# Designing a Minibinder for a Barley Jacalin-Type Lectin Domain

## The target and its site

The target is a jacalin-type lectin domain-containing protein from barley, *Hordeum vulgare* subsp. *vulgare*. Jacalin-type domains are built largely from β-strands and are best known for binding sugars. No laboratory binding measurements inform what follows: the structures are computed, and so is every effect described.

Target sequence: MSKPVKIGLWGGVGGQPRDVKHAPHRLARVEISGADAIHSIKFTYEDHAGDQHVEGAWGAPSGNKHTLDLEDTEYVTEISGTYGRWGSVSSIVTSLKFVTNNGQTIECGSAGSGGSFHVPVTHGGQITGFFGRVGDLIDAIGIYVLP

The site combines strands and loops. One strand supplies V5, K6 and I7 and runs straight into a loop carrying G8, L9 and W10. The chain's first residues, M1 to P4, lie in a loop near one end. Another strand contributes S116 to P120, while Y83, F131, V145 and P147 fill in the rest. The surface is therefore part greasy (I7, W10, F131, V145), part charged (K3, K6), with backbone groups open to hydrogen bonds.

The binder is a 69-residue minibinder that meets this surface with two helices, called helix 2 and helix 3.

Starting design: DEYKEENKKLEKELDEMLEKLKPFEDAYNFILNQREMGYEDAEPGSKEEKVMLKIILQQAKQYLEKKEQ

In the starting model, helix 2 sets F30 against G8 and W10, Q34 against I7 and G8, and M37 against K6, I7 and F131. Helix 3 places E48 near the target's first residues, V51 on P147 and I55 on I7 and V145. Further along, Q59, Q62 and K66 hydrogen-bond to the strand around S116 and H118. Each variant below changes the best design so far, the incumbent.

## The W10 loop and the target's first residues

The first variant made one change on helix 2, F30→Q. It outperformed the starting design in silico and became the new incumbent. F30 had packed on G8 and W10. Q30 still packed on W10, but its side chain also formed a hydrogen bond to the backbone of L9. Nearby, M52 gained packing on I7 and Q59 gained a hydrogen bond to W10, while Q34 and M37 lost their contacts with I7. A likely reason for the gain is that glutamine can satisfy a polar backbone group that phenylalanine cannot.

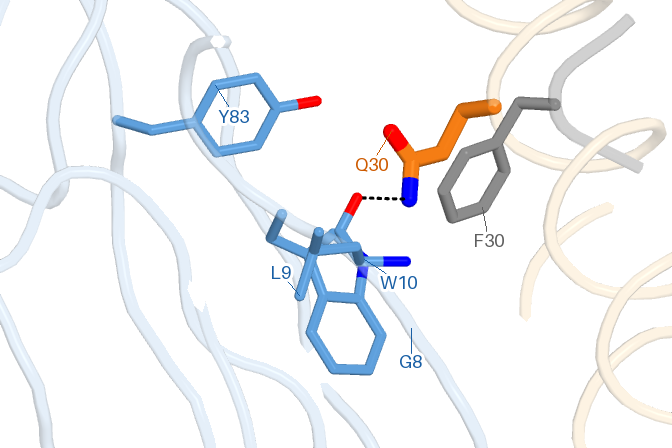
F30→Q on the binder, with the old side chain in gray, the new one in orange, and target residues G8, L9, W10 and Y83 in blue. Throughout, dashed lines are the polar contacts of just the one model drawn; only those that persist from model to model count as bonds in the text.

The next variant changed helix 3, E48→N. It was far less likely to bind, by the model, so the incumbent kept E48. In the incumbent, the E48 side chain hydrogen-bonded to the backbone of K3 and packed on K3 and V5. With N48, the model could not settle on a trustworthy placement for the binder, so there are no new contacts to read. Asparagine is shorter and has no charge, and the loss of an acid beside the target's lysine may be what hurt.

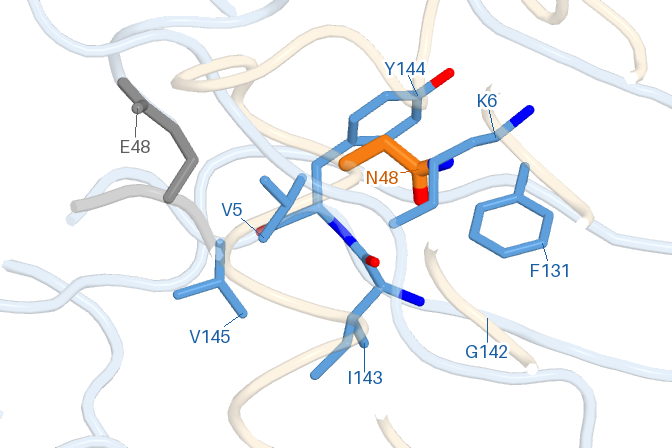
E48→N laid onto the earlier design's pose, near target residues V5, K6, F131, G142, I143, Y144 and V145.

Two changes came together in the following variant: D41→P near the end of helix 2, and V51→S on helix 3. The pair underperformed by a wide margin in silico, and neither change was kept. D41 had only grazed K6, whereas V51 had packed on P147. The predicted complex was too uncertain to show what replaced those contacts. Proline tends to disrupt helices and serine is less greasy than valine, so either could plausibly be at fault; the pair cannot say which.

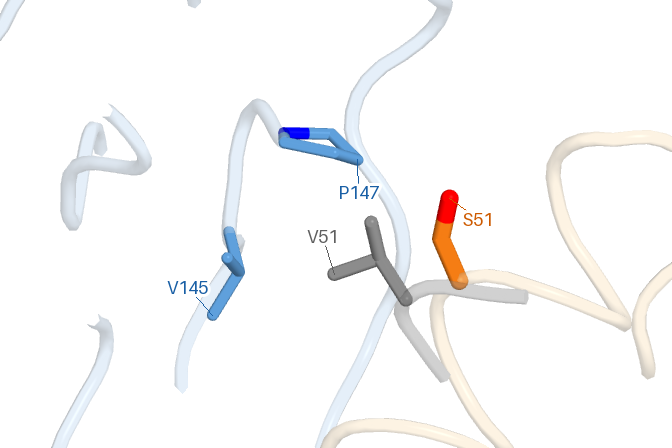
V51→S on helix 3, beside target residues V145 and P147.

Another paired variant carried A42→G, in the loop after helix 2, and K66→L, toward the far end of helix 3. By the model it was far less likely to bind than the incumbent, which stayed as it was. A42 had made only slight contact with V5, while K66 had hydrogen-bonded to S116. Leucine cannot make that bond, which is one possible reason for the drop, but glycine also loosens the loop. With no reliable docked model, the two effects cannot be separated.

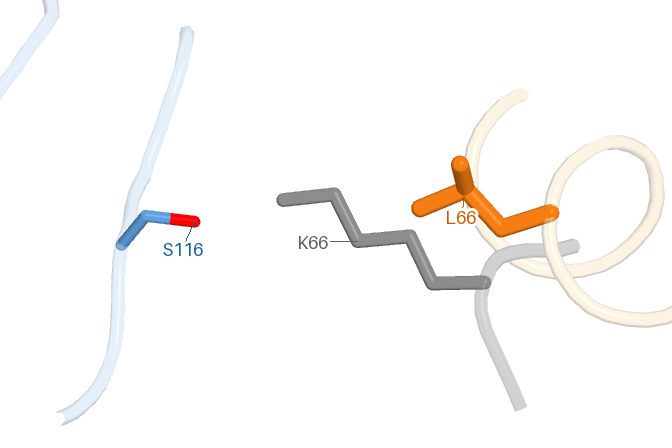
K66→L on helix 3, facing target residue S116.

Position 48 came up once more with E48→S. In silico, this variant fell far short of the incumbent and was dropped. The glutamate's hydrogen bond to the K3 backbone and its packing on K3 and V5 were again what was at stake, and again no dependable arrangement emerged. Serine is polar, so polarity alone does not seem to be enough; it lacks both the reach and the negative charge of glutamate.

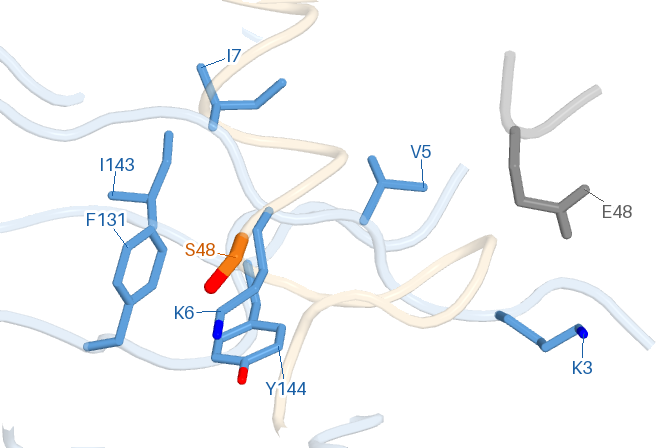
E48→S laid onto the earlier design's pose, near target residues K3, V5, K6, I7, F131, I143 and Y144.

E48→K kept a long, charged side chain but reversed the sign of the charge. This variant too was far less likely to bind, by the model, and E48 remained. Where glutamate had met K3, the prediction offered no convincing position for the lysine-bearing binder. A positive charge facing the target's own K3 would be expected to repel it, a simple inference that fits the result.

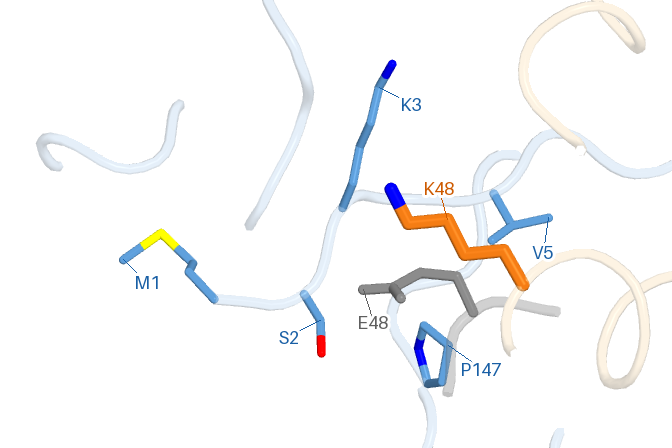
E48→K near target residues M1, S2, K3, V5 and P147.

## Helix 2 over G8, K6 and F131

On helix 2, N33→T was tried alone. It performed about on a par with the incumbent in silico, and the incumbent was retained. N33 had only brushed G8, and T33 touched G8 and L9 just as lightly. Elsewhere, Q34 lost its packing on W10, and hydrogen bonds from Q59 to W10 and from Y63 to the backbone of S116 disappeared. The level result suggests that a side chain at this margin matters little, although the contacts do not explain why those other losses carried no visible cost.

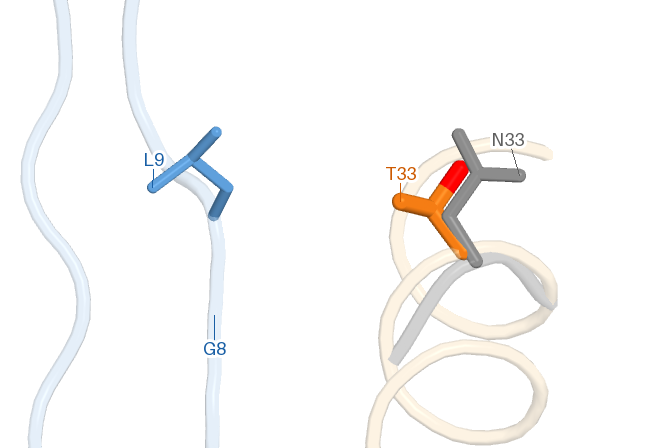
N33→T on helix 2, near target residues G8 and L9.

The next variant placed the largest side chain at position 48: E48→W. It underperformed by a wide margin in silico, leaving the glutamate in place. Tryptophan is big and greasy, and V5 lies close by, yet the model found no placement it could stand behind. Bulk evidently did not make up for the lost acid, which fits the idea that negative charge is useful near K3.

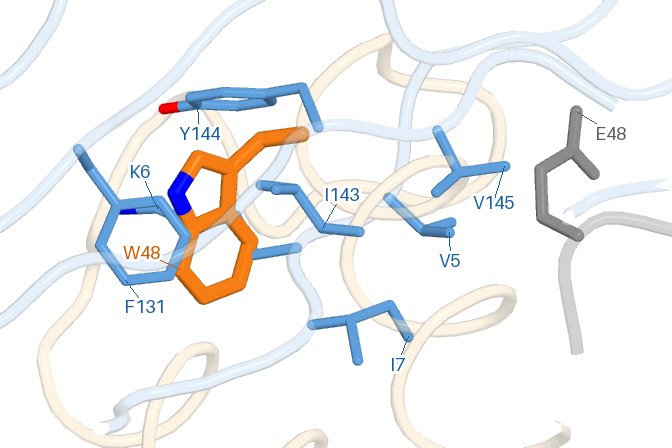
E48→W laid onto the earlier design's pose, near target residues V5, K6, I7, F131, I143, Y144 and V145.

M37→L swapped one greasy side chain for another on helix 2. The variant outperformed the incumbent in silico and replaced it, so L37 was carried forward alongside Q30. M37 had packed on K6, G8 and F131; L37 held on to K6 and F131 but gave up G8. The contact list does not account for the improvement, since it shows a small loss. It shows only that leucine still suits the greasy patch at F131.

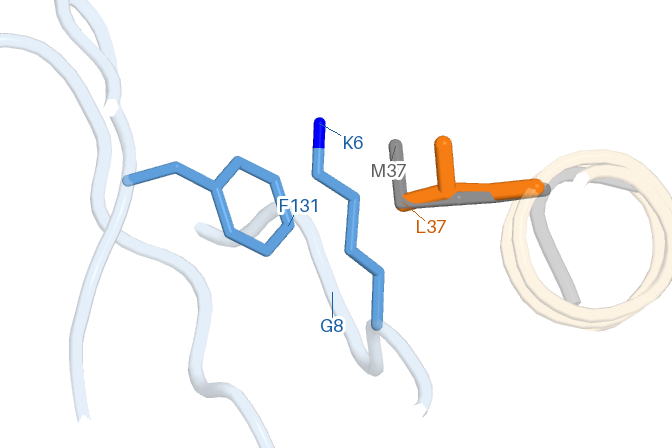
M37→L on helix 2, against target residues K6, G8 and F131.

The same position then changed again, L37→F, together with I55→A on helix 3. This pair was far less likely to bind, by the model, and was set aside. L37 had packed on K6 and F131, and I55 on I7, V121 and V145. No trustworthy complex was predicted for the variant. Phenylalanine may be too large for its place, and alanine too small to cover what isoleucine covered, but the two were never tested apart.

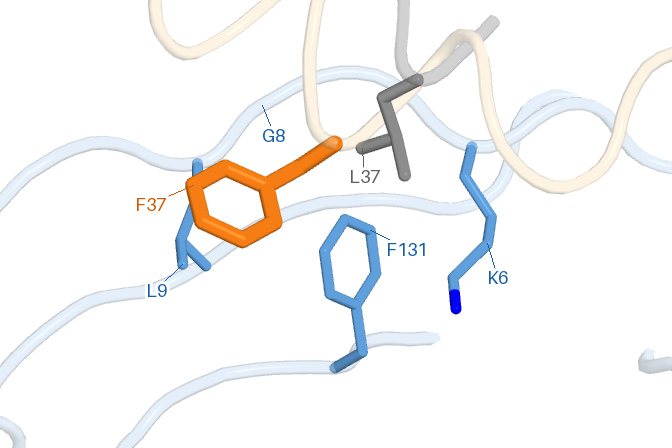
L37→F on helix 2, near target residues K6, G8, L9 and F131.

D41→T was tested alone on helix 2. It did much worse than the incumbent in silico, and D41 stayed. In the incumbent, D41 formed a salt bridge with the target's K3. Threonine has no charge and cannot form one, which probably contributed to the drop in this setting. The model gave no reliable picture of what T41 did instead.

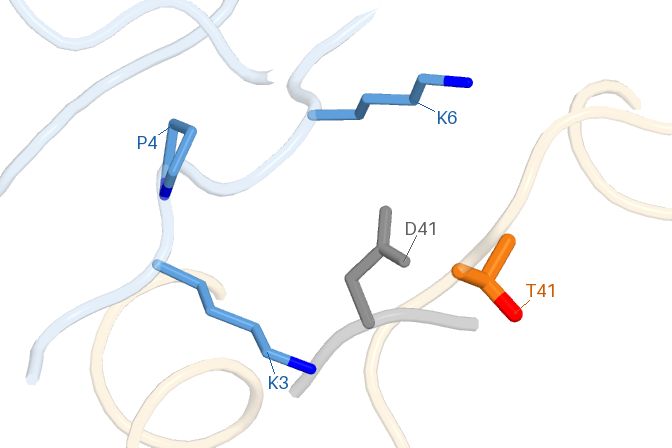
D41→T on helix 2, near target residues K3, P4 and K6.

Another pair brought L37→M, undoing the earlier change, together with M52→A on helix 3. By the model, the variant was far less likely to bind, and L37 and M52 were both retained. M37 packed on K6 and F131 just as L37 had. M52, however, had packed on I7, and A52 made only faint contact with V5 and I7, though I56 picked up some packing on I7. The thinner cover over I7 may be part of the reason, but the pair does not isolate it.

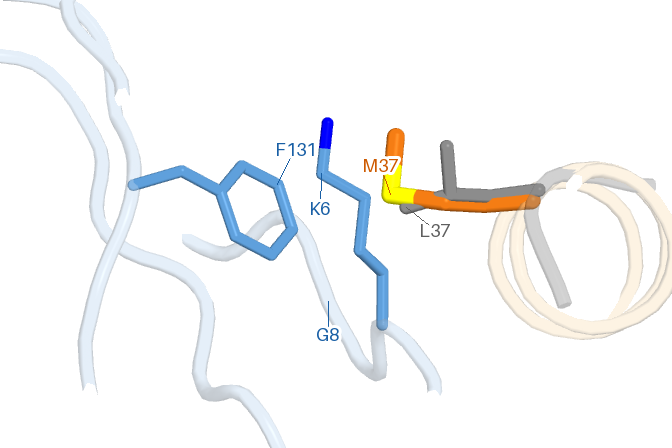
L37→M on helix 2, against target residues K6, G8 and F131.

G38→V put a branched side chain where helix 2 had none. The variant was far behind the incumbent in silico, and G38 was kept. G38 had come just within touching distance of K6, while V38 made no lasting contact with the target. Valine's extra bulk may have left too little room at a close approach, though the contacts show only that nothing was gained.

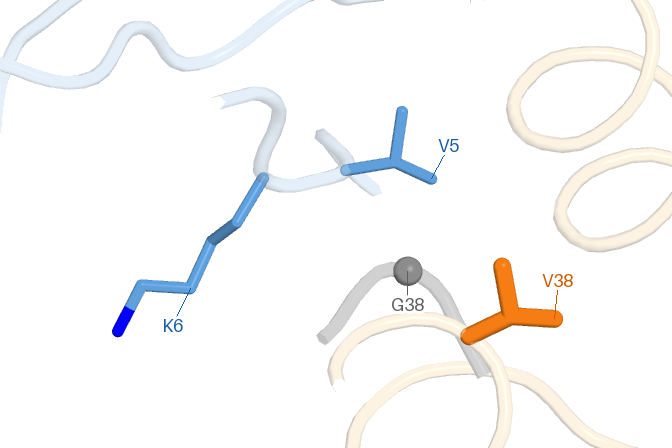
G38→V on helix 2, near target residues V5 and K6.

## Across both helices, around I7

Q30→F reversed the change that opened the series, now with L37 in place. The variant was far less likely to bind, by the model, so Q30 stayed. F30 packed on W10 but lost the side-chain hydrogen bond to the L9 backbone, and M52 lost its packing on I7. New hydrogen bonds from Q34 to the G8 backbone and from Q59 to the H118 backbone did not compensate. As before, the likely inference is that a polar side chain suits this stretch of the loop.

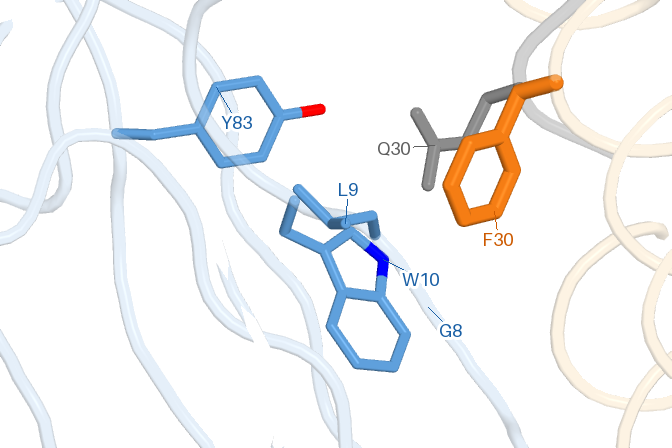
Q30→F on helix 2, near target residues G8, L9, W10 and Y83.

E48→P and M52→A were then combined on helix 3. The pair underperformed by a wide margin in silico and was not kept. E48 had hydrogen-bonded to the K3 backbone and packed on K3 and P147; M52 had packed on I7. Neither replacement could be placed with any assurance. Proline removes the acid and can also disturb a helix, so it is a plausible culprit, but the smaller side chain at 52 was changed at the same time.

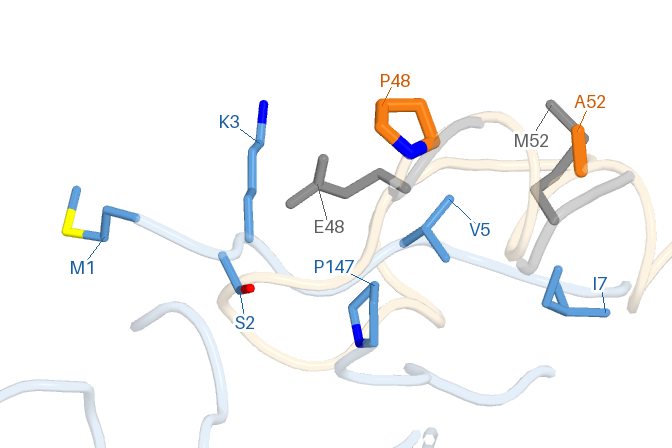
E48→P and M52→A laid onto the earlier design's pose, near target residues M1, S2, K3, V5, I7 and P147.

A double change on helix 2 followed: Q34→F with D41→T. This variant outperformed the incumbent in silico, and both changes were carried forward. Q34 had packed on G8 alone; F34 packed on G8, L9 and W10. T41 gave up the salt bridge with K3 but packed on V5 and K6, and its side chain hydrogen-bonded to the K6 backbone. L37 regained packing on G8, and Q59 and K66 gained hydrogen bonds to the backbones of H118 and S116. Because D41→T alone had done badly on this same incumbent, F34 appears to make the difference when T41 is present, perhaps through its aromatic surface beside W10. Q34→F was never tried with D41 in place.

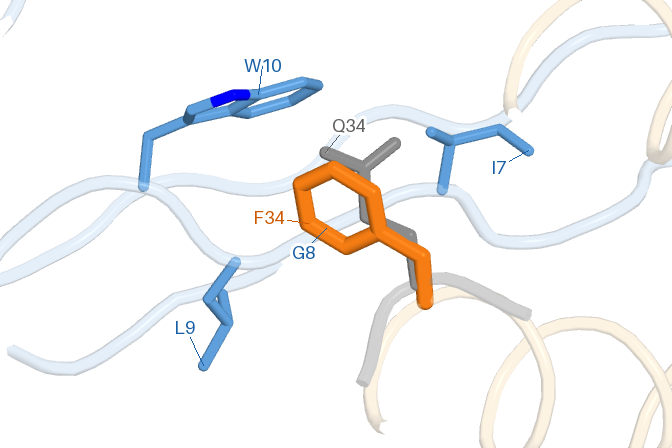
Q34→F on helix 2, against target residues I7, G8, L9 and W10.

The next pair was conservative: N29→Q on helix 2 and I56→V on helix 3. It was neither more nor less likely to bind, by the model, and the incumbent was left unchanged. Residue 29 made no steady contact with the target in either form, and residue 56 only skimmed I7 in both. Y63 gained a hydrogen bond to Y83, with no visible benefit. Small changes at the rim would be expected to have small effects.

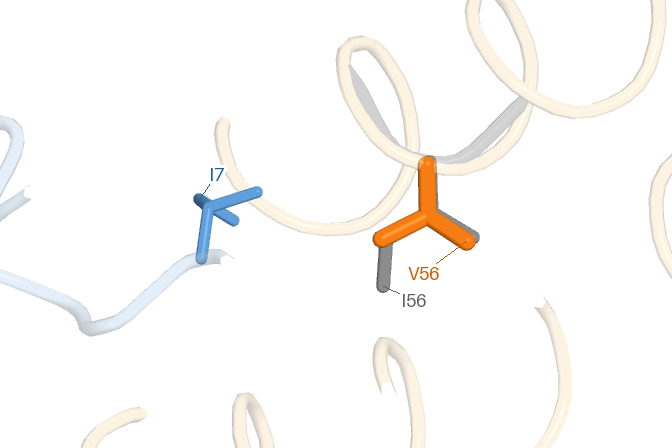
I56→V on helix 3, near target residue I7.

Finally, M52→A was tested by itself. It was less likely to bind than the incumbent, by the model, though the drop was not among the largest, and M52 stayed. M52 had packed on I7, while A52 barely reached V5 and I7, and L37 lost its packing on G8. Alanine is simply smaller, so less greasy cover over I7 is the likely reason.

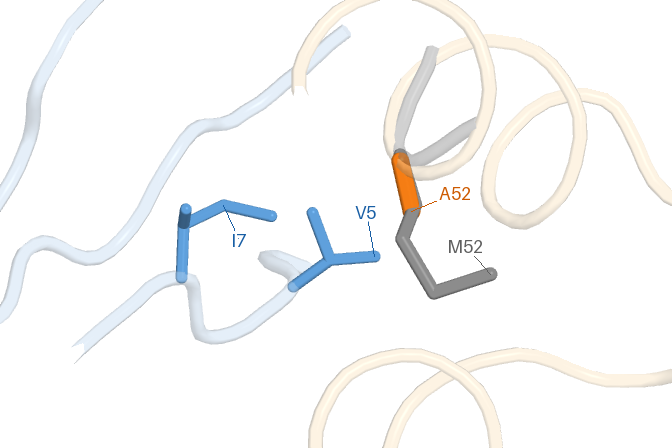
M52→A on helix 3, near target residues V5 and I7.

## The final design

The best design carries four changes from the start: F30→Q, Q34→F, M37→L and D41→T. It far outperforms the starting design in silico, and its interface is predicted with confidence.

Final design: DEYKEENKKLEKELDEMLEKLKPFEDAYNQILNFRELGYETAEPGSKEEKVMLKIILQQAKQYLEKKEQ

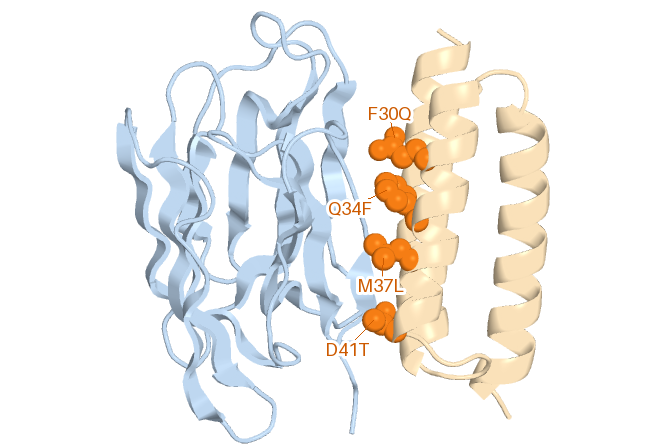
The whole final complex, with the target in pale blue, the binder in pale orange, and the side chains that differ from the start as orange spheres.

## What this target wants from a binder

At the G8–W10 loop, the predictions favor a division of labor: a polar side chain at 30 that can hydrogen-bond to the L9 backbone, and an aromatic one at 34 against G8, L9 and W10. Glutamine beat phenylalanine at 30 in both directions. The case for F34 is less complete, because it was tried only together with T41.

Near K3, they favor keeping glutamate at 48. Asparagine, serine, lysine and tryptophan each fared far worse alone, and proline did so alongside a second change. Position 41 depends on its surroundings: threonine did badly beside Q34 but was part of a better design beside F34.

Over K6, I7 and F131, the predictions favor medium-sized greasy side chains. Leucine improved on methionine at 37, and methionine at 52 was better than alanine. I55, which covers I7 and V145, is probably worth keeping, as are V51 on P147 and K66 at S116, but each of these was changed only as part of a pair.

What to avoid, on these predictions, is losing the acid at 48, adding bulk at G38, or trimming the side chain that covers I7 from position 52. Positions 29, 33 and 56, at the margins, appear to tolerate modest changes but offered no gain.